# An antibody Fv against a TNase-like domain

The antibody Fv in this study covers a largely helical, acid-rich surface with a patch of aromatic and methionine side chains. The surface belongs to the target, a TNase-like domain-containing protein from Gammaproteobacteria. The structures and effects on binding described here are a prediction model's presumably reasonable guesses, and none has been measured.

Target sequence: MKIFKIAILSSILISTIGTAQAENDFNFGTRLLKMSVLNVHGETFRNVEVMLKIDGTYQIISAEAPVQLDNPVCDIDRETARQDALADAREDWGSDYSMVQYVLNKDMDAYDDICAMEKSAVYLEVLNEASSDWYPDFSMVKYSLEKDLEAYKDVQ

Starting Fv: VH: EVQLVQSGAEVKKPGASVKVSCKASGYNIDDAIIHWVRQAPGQGLEWIGYIAPVFGKTTYRRKFQGRVTMTADTSTSTVYMELSSLRSEDTAVYYCARRGRGGSWLDYWGQGTLVTVSS VL: DVQVTQSPSSLSASVGDRVTITCRSSQSIKKENGKDGLSWYLHKPGKAPQLLIYEASTRASGVPDRFSGSGSGTDFTLTISSLQPEDFATYYCQQMYRRPFTFGQGTKVEIK

Predicted structure:
């Protein structure tokens, strides 16, 4: 059975929060774990620090509050996304219209593939990071998304 | 340990081509995105483009379109940059660099390859 | 194209000095996740460039704490709190928010 407290703490605060809850927190566990995502009772918490206690229970010592993540790709209507991808392709290829069209078609195929995927909490978290790096290059957003989802599955 | 090791210096005549190699070790190149950057004598750093090796995606800065080709051999963890129709202003040190995982920075750089273009 | 402009182009300093280099982008380079696509590199002749700071303020692994980055949006600063002999080099900022991923023109830090 898990026992948890939700406290909003910074990572620097581990040593100082040991001071605020000091004697109990200092004596709790042998390991501190940082997790980017934790699902608890159907809610998704981000930037989670967990203390594993000697008795095999765990305590959440910090987390960001549960949030509904926007979909940074699929919440943008397809034609707006296409115009963004077109502008991006034109920046690379200029008046080479056949290459612009080829790149645009690859990007819009990737947009469609991204938006056909199951939209789990981990999908949204990973997609937000991938989109921050690559938007509106949807072929690279999809590539980054798929690689990071596979990495997530491998560490479960 | 992550390393990028580039091929040795080259001297070329105008109009020729050069192919620079960049061999990766200490990580799986399949997950990597490799950028190419050059520095001409007395000049700053200039971004050329990138390759995502397994995906096979390349993107080149517009001024290099039609003259640059980036390829990869994933079996040897090596990427290549070929620059054709060389001019004297292509004289530079060429660097390969890995894009940091999940981000927008270049965390590991090769040692550089001097390409000299002279008559 | 997003341009980044460094100031100064060069400076002379002594060991122990505090050095400040600025980088200004022609438009905001803040990504949707709130992080800036701005990095700082150290470059010495004959050596590979070395990443110092990424995401405007995050120190790369193994970089001494005398190096710090600050700023957001369009205006960014690299600070060396106490210059060491190995810090005489050329420093570059780079944006990787939008292609082409442009570098500043560089700031050469020379011994006084």
């Amino acid at each position: 059975m898990k026992i948890f407290k939700i406290a909003i703490l910074s990572s620097i605060l581990i040593s100082t929060i040991g001071t605020a809850q000091a004697e109990n927190d200092f004596n709790f566990g042998t390991r501190l774990l940082k997790m980017s995502v934790l699902n608890v009772h159907g809610e998704t918490f981000r930037n989670v620090e967990v203390m594993l206690k000697i008795d095999g229970t765990y305590q959440i010592i910090s987390a960001e509050a549960p949030v509904q993540l926007d979909n940074p790709v699929c919440d943008i209507d397809r034609e707006t996304a296409r115009q963004d991808a077109l502008a991006d392709a034109r920046e690379d290829w200029g008046s080479d219209y056949s290459m612009v069209q080829y790149v645009l078609n690859k990007d819009m195929d990737a947009y469609d593939d991204i938006c056909a995927m199951e939209k789990s909490a981990v999908y949204l978290e990973v997609l937000n990071e991938a989109s921050s790096d690559w938007y509106p290059d949807f072929s690279m957003v999809k590539y980054s998304l798929e690689k990071d989802l596979e990495a997530y599955k491998d560490v479960q | 340990e992550v390393q990028l090791v580039q091929s040795g210096a080259e001297v070329k005549k105008p109009g020729a081509s050069v192919k620079v190699s960049c061999k990766a070790s200490g990580y799986n190149i399949d997950d990597a995105i490799i950028h190419w950057v050059r520095q001409a004598p007395g000049q700053g750093l200039e971004w050329i483009g990138y390759i995502a090796p397994v995906f096979g995606k390349t993107t080149y800065r517009r001024k290099f379109q039609g003259r640059v080709t980036m390829t990869a051999d994933t079996s040897t963890s090596t990427v290549y940059m070929e620059l054709s129709s060389l001019r004297s202003e292509d004289t530079a040190v060429y660097y390969c660099a890995r894009r940091g995982r999940g981000g927008s920075w270049l965390d590991y750089w090769g040692q550089g390859t001097l390409v000299t273009v002279s008559s | 194209d997003v341009q980044v402009t460094q100031s100064p182009s060069s400076l002379s300093a002594s060991v122990g000095d505090r050095v400040t280099i600025t980088c200004r982008s022609s438009q905001s380079i803040k990504k949707e996740n709130g992080k800036d696509g701005l990095s700082w590199y150290l470059h010495k002749p004959g050596k590979a460039p070395q990443l110092l700071i990424y995401e405007a303020s995050t120190r790369a692994s193994g970089v001494p704490d005398r190096f710090s980055g600050s700023g957001s949006g369009t205006d960014f600063t690299l600070t060396i709190s106490s210059l060491q002999p190995e810090d005489f080099a050329t420093y570059y900022c780079q944006q990787m928010y939008r292609r082409p991923f442009t570098f500043g023109q560089g700031t050469k830090v020379e011994i006084k």

Numbering runs sequentially along each chain rather than following an antibody scheme. Binder residues are labelled heavy or light, and all others are the target's. Each candidate is made from, and compared with, the best design so far, called the reference.

## Around Trp134 and Asp133

The first candidate pairs heavy I33F with light F101Y. Heavy Ile33, in CDR-H1, rests against Trp134 and Met140, while light Phe101, in CDR-L3, has no consistent target contact. The pair ranks worse, and the starting design remains the reference. The model cannot place this candidate confidently, so its contacts are unknown and neither mutation can be singled out.

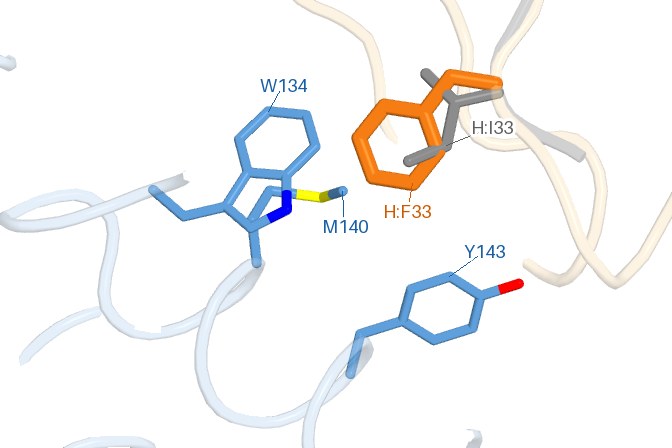
Heavy I33F is overlaid on the reference pose, with the old side chain gray, the new one orange, and target Trp134, Met140 and Tyr143 blue. Each close-up shows one of several predicted models, with close polar atoms joined by dashes; the text counts only contacts that most of the models share.

Heavy G103R comes with light E32V. The backbone of heavy Gly103, in CDR-H3, hydrogen-bonds to Asp133, and light Glu32, in CDR-L1, grazes Ser132. This combination is predicted to weaken binding and is dropped. No reliable pose emerges. Although arginine complements an acidic surface, the loop may need glycine's flexibility to present its backbone.

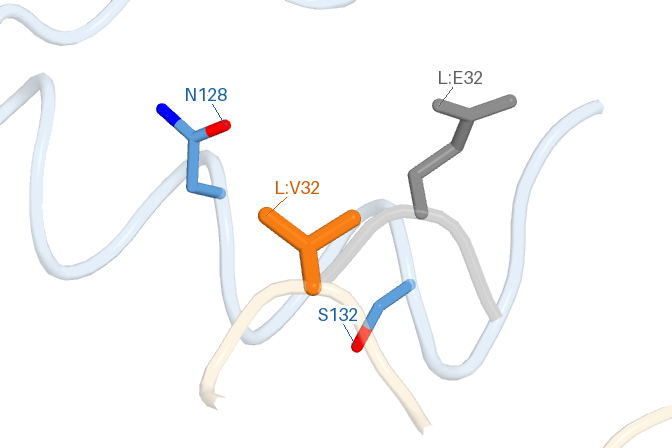
Light E32V is shown with target Asn128 and Ser132.

Another candidate joins heavy I33F, at the contact with Trp134 and Met140, to heavy G56D, at a CDR-H2 glycine with no regular partner. It is far less likely to bind, by the model. Its placement is uncertain, leaving no contacts to explain the loss.

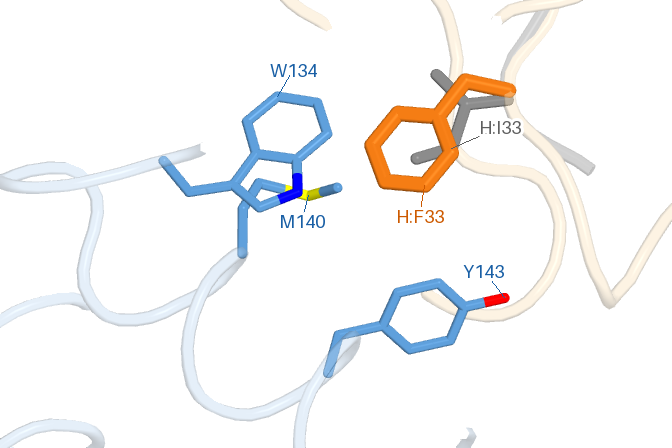
Heavy I33F is superimposed on the reference pose beside target Trp134, Met140 and Tyr143.

Light E32V and light F101Y are then combined, replacing the glutamate that skims Ser132 and the phenylalanine that lacks a steady contact. The candidate ranks better and becomes the reference. Light Val32 brushes Pro72, Asn128 and Ser132, light Tyr101 just reaches Asp133 and Trp134, and heavy Ala52 loosens against Met140. Such faint contacts explain little, though removing a negative charge near an acidic surface may help. Both mutations appeared in losing pairs, which casts suspicion on their earlier partners in those settings.

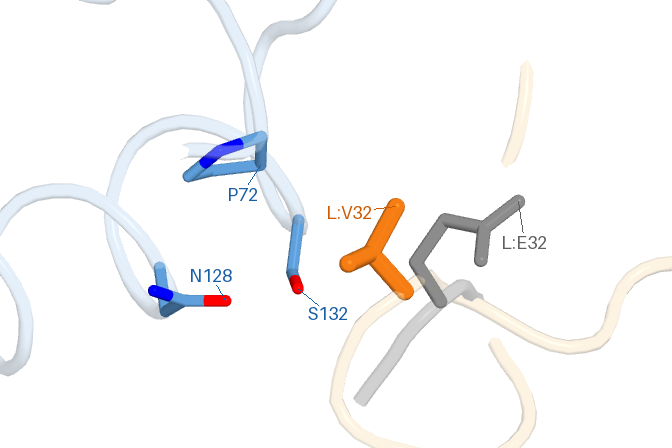
Light E32V appears with target Pro72, Asn128 and Ser132.

## The salt bridges and their neighbors

Light K31L and light R99K alter two basic residues. Light Lys31, in CDR-L1, lies against Ser132 and forms a salt bridge with Asp133, while light Arg99, in CDR-L3, pairs with Asp88, Asp92 and Asp137. The change is computed to be highly unfavorable, and no dependable pose results. Leucine cannot form a salt bridge, a plausible cause, although lysine's narrower hydrogen-bonding reach compared with arginine could also matter here.

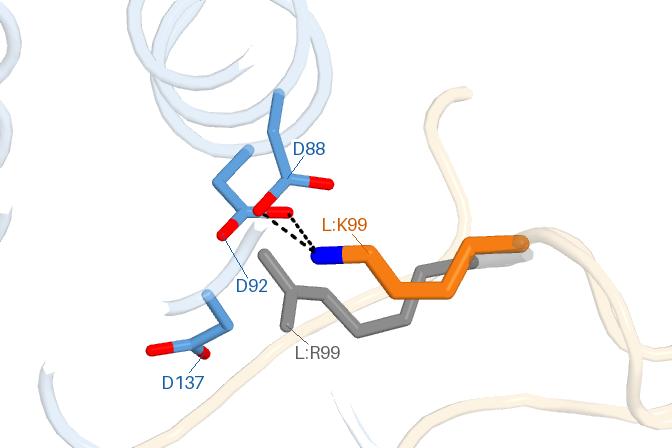
Light R99K is shown with target Asp88, Asp92 and Asp137.

Heavy D31E lengthens a CDR-H1 aspartate that pairs with Lys147, and heavy G103R again replaces the glycine bonded to Asp133. This candidate is expected to be a much weaker binder. Its pose is unresolved, but a second loss involving heavy G103R supports a preference for glycine, without clearing heavy D31E.

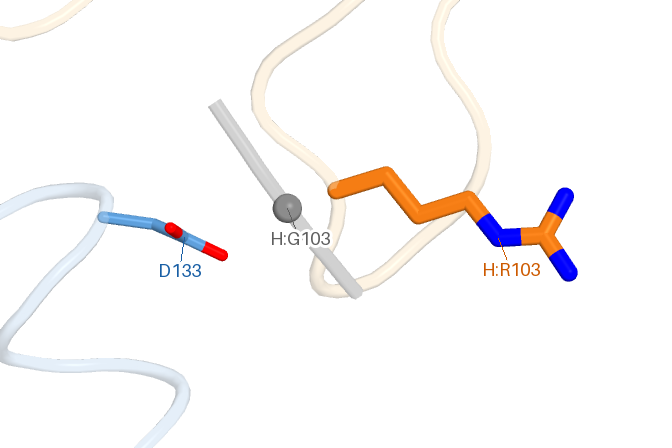
Heavy G103R is drawn beside target Asp133.

Heavy Y50G is tested with heavy G102S. Heavy Tyr50, in CDR-H2, contacts Trp134 and Met140 and hydrogen-bonds to Asp137, whereas heavy Gly102, in CDR-H3, only grazes Asp133. The pair ranks far worse. The model offers no trustworthy arrangement, but deleting the aromatic ring probably leaves a gap over the hydrophobic patch, and serine may restrict the other loop.

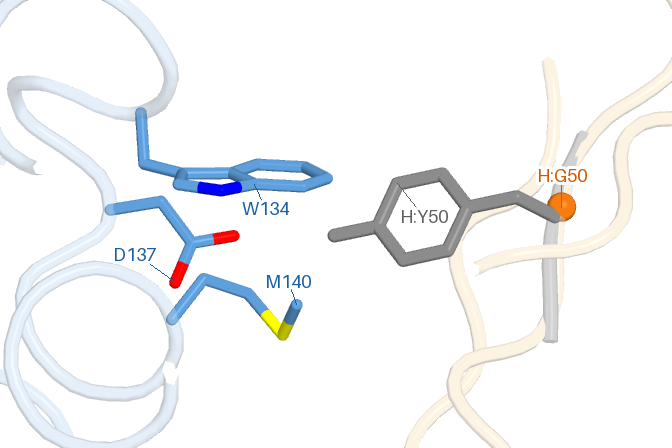
Heavy Y50G is overlaid on the reference pose with target Trp134, Asp137 and Met140.

Heavy A52I enlarges a CDR-H2 alanine in faint contact with Met140, while heavy R101L replaces a CDR-H3 arginine that just reaches Ala151. Together they are predicted to weaken binding greatly. With such slight original contacts and no clear new pose, the cause is uncertain. Crowding by the branched isoleucine and loss of a positive charge are both possible.

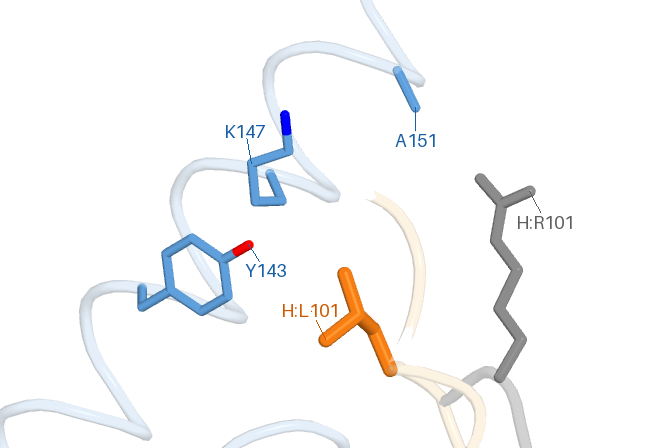
Heavy R101L is set on the reference pose near target Tyr143, Lys147 and Ala151.

Heavy K57M and light K31Q each exchange a lysine for a neutral residue. Heavy Lys57, in CDR-H2, forms a salt bridge with Asp137, hydrogen-bonds to Ser139 and leans on Met140; light Lys31 engages Ser132 and Asp133. By the model, binding becomes far less likely, so the reference still carries only light E32V and F101Y. The candidate cannot be positioned reliably, but losing charge pairing with the aspartates is a likely cost.

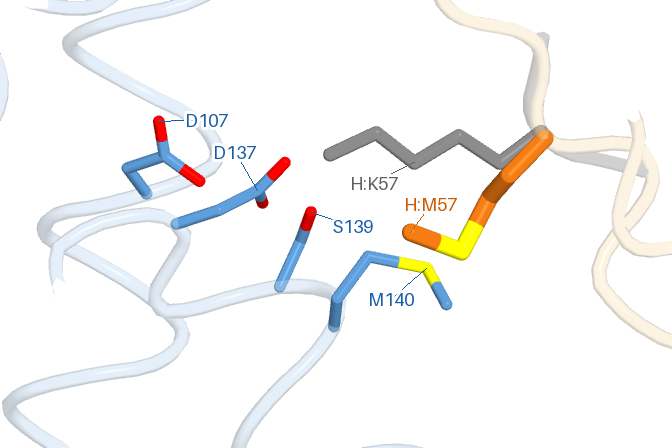
Heavy K57M is superimposed on the reference pose with target Asp107, Asp137, Ser139 and Met140.

## The aromatic patch and its acidic flanks

Heavy I33F now accompanies heavy G100R. The isoleucine sits against Trp134 and Met140, and the CDR-H3 glycine has no lasting target contact. This pair is predicted to strengthen binding, and both mutations enter the reference.

The pose shifts. Heavy Phe33 lies against Asp133 and Trp134, heavy Ala52 and heavy Phe55 gain contact with Trp134, and the latter trades Ser139 for Ser144. Heavy Asp31 loses its salt bridge to Lys147, and heavy Tyr50 leaves Met140. Heavy Arg100 finds no steady partner, though it may reshape its loop or add general electrostatic attraction. Since heavy I33F was in two losing candidates, its value seems to depend on context, perhaps the new arginine or the inherited light-chain mutations.

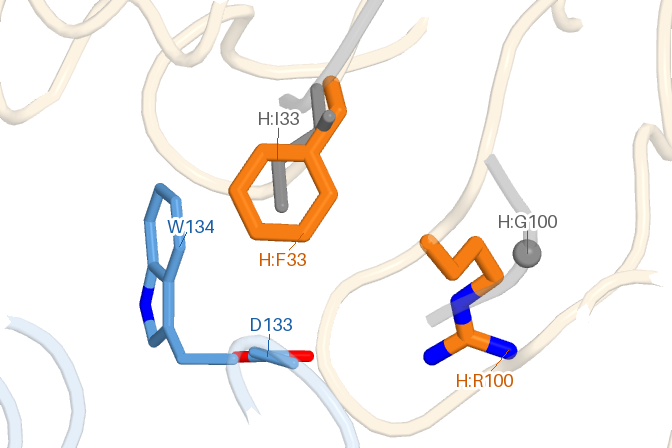
Heavy I33F and G100R are shown with target Asp133 and Trp134, with the old binder laid onto the new pose.

Heavy V54I, F55W and G102L each add bulk. In CDR-H2, heavy Val54 skims Lys147, and heavy Phe55 nestles among Trp134, Met140, Tyr143, Ser144 and Lys147. The backbone of heavy Gly102 now hydrogen-bonds to Ser132 and Asp133. The candidate ranks far worse and is set aside. No convincing pose is found; tryptophan may overfill the phenylalanine's site, or leucine may distort the bonded backbone.

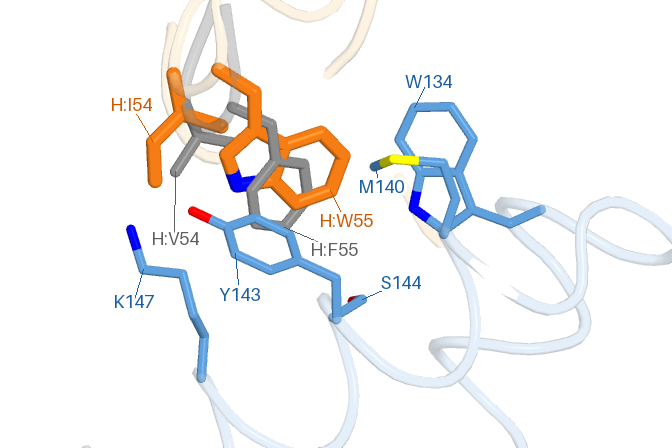
Heavy F55W and V54I are overlaid on the reference pose with target Trp134, Met140, Tyr143, Ser144 and Lys147.

The next candidate combines heavy V54L, heavy G56D and light R99K. Heavy Val54 brushes Lys147, and heavy Gly56 has no regular partner. Light Arg99 forms salt bridges with Asp88 and Asp92, bonds to the Asp88 backbone and rests on Glu91. The set is computed to be favorable and is carried forward.

Light Lys99 keeps the salt bridges, and neighboring light Pro100 takes up the contact with Glu91. Neither new heavy-chain residue steadily touches the target, and heavy Phe55 releases Lys147. These contacts do not clearly explain the gain. They do suggest that lysine suffices in this pose, making light K31L the likelier culprit in its earlier pairing with light R99K.

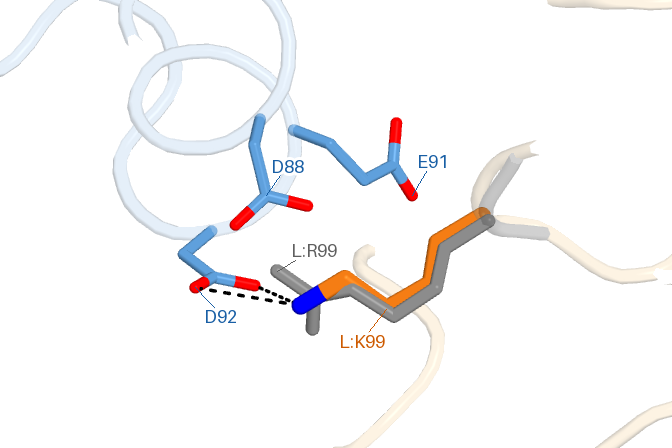
Light R99K appears with target Asp88, Glu91 and Asp92.

Heavy A52V is paired with heavy R101Q. Heavy Ala52 touches Trp134, while heavy Arg101 now forms salt bridges with Glu129, Asp133 and Asp148 and hydrogen-bonds to Ser144. A much weaker binder is expected, and the reference stands. Heavy Gln101 only grazes those acids, so lost charge pairing is the likeliest cause. Heavy Val52 still meets Trp134 but may disturb its neighbors, as heavy Tyr50 loses Trp134 and heavy Phe55 loses Ser144.

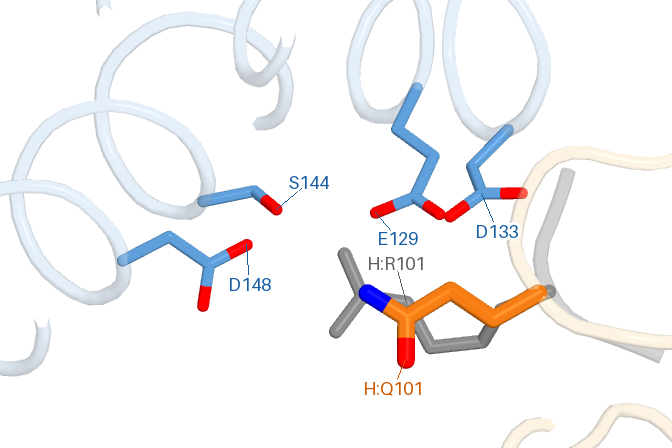
Heavy R101Q is shown with target Glu129, Asp133, Ser144 and Asp148.

Heavy F55L, heavy S104H and light V32L span three loops. Heavy Phe55 contacts Trp134, Met140, Tyr143 and Ser144; heavy Ser104, in CDR-H3, skims Ser132; and light Val32 rests on Pro72 and Ile76. The combination is computed to be strongly unfavorable and is not kept. Heavy His104 gains hydrogen bonds and packing with Ser132, and light Leu32 retains the valine's partners. However, heavy Leu55 misses Ser144, and light Arg98 parts from Pro136. The new hydrogen bonds may not repay the lost packing, though no mutation is isolated.

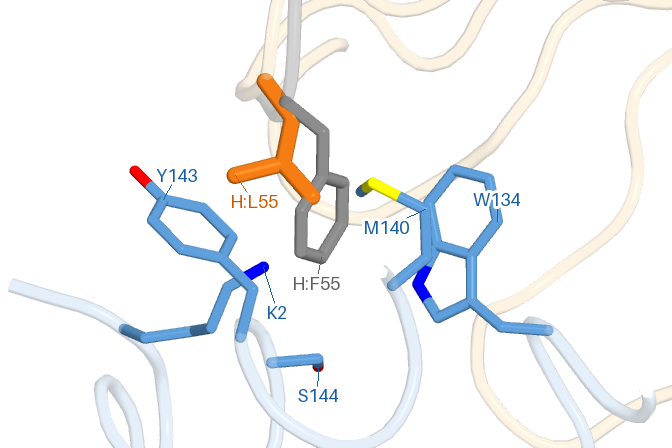
Heavy F55L is drawn with target residues including Trp134, Met140, Tyr143 and Ser144.

## The interface as a whole

The best design carries heavy I33F, V54L, G56D and G100R with light E32V, R99K and F101Y. It ranks far better than the start, and its interface is predicted with moderate confidence.

Final Fv: VH: EVQLVQSGAEVKKPGASVKVSCKASGYNIDDAFIHWVRQAPGQGLEWIGYIAPLFDKTTYRRKFQGRVTMTADTSTSTVYMELSSLRSEDTAVYYCARRRRGGSWLDYWGQGTLVTVSS VL: DVQVTQSPSSLSASVGDRVTITCRSSQSIKKVNGKDGLSWYLHKPGKAPQLLIYEASTRASGVPDRFSGSGSGTDFTLTISSLQPEDFATYYCQQMYRKPYTFGQGTKVEIK

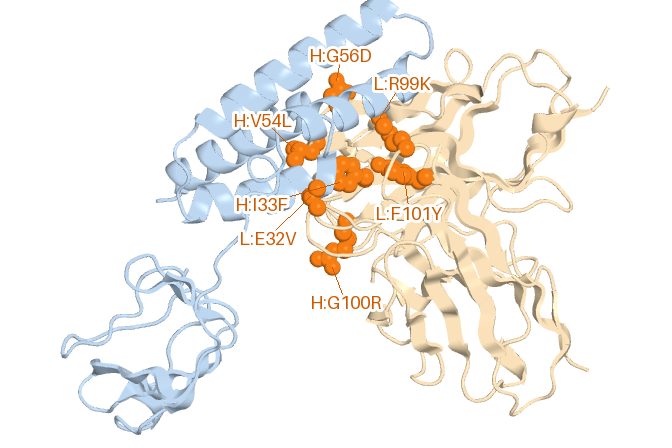
The final complex shows the target in pale blue, the binder in pale orange and the mutated side chains as orange spheres.

The predictions favor an aromatic cluster around target Trp134, built from heavy Phe33, Tyr50 and Phe55, with small heavy Ala52 alongside. Around it, they favor positive charges facing the target's acids: heavy Lys57 at Asp137, heavy Arg101 at Glu129, Asp133 and Asp148, light Arg98 at Asp84, and light Lys99 at Asp88 and Asp92. Hydrophobic light Val32 suits the edge formed by Pro72 and Ile76, and glycines at heavy 102 and 103 appear to let the backbone approach Ser132 and Asp133.

Because mutations came in groups, the cautions are inferences. The predictions argue against neutralizing heavy Lys57, heavy Arg101 or light Lys31, removing the ring of heavy Tyr50, resizing heavy Phe55, or adding bulk at heavy 52, 102 or 103.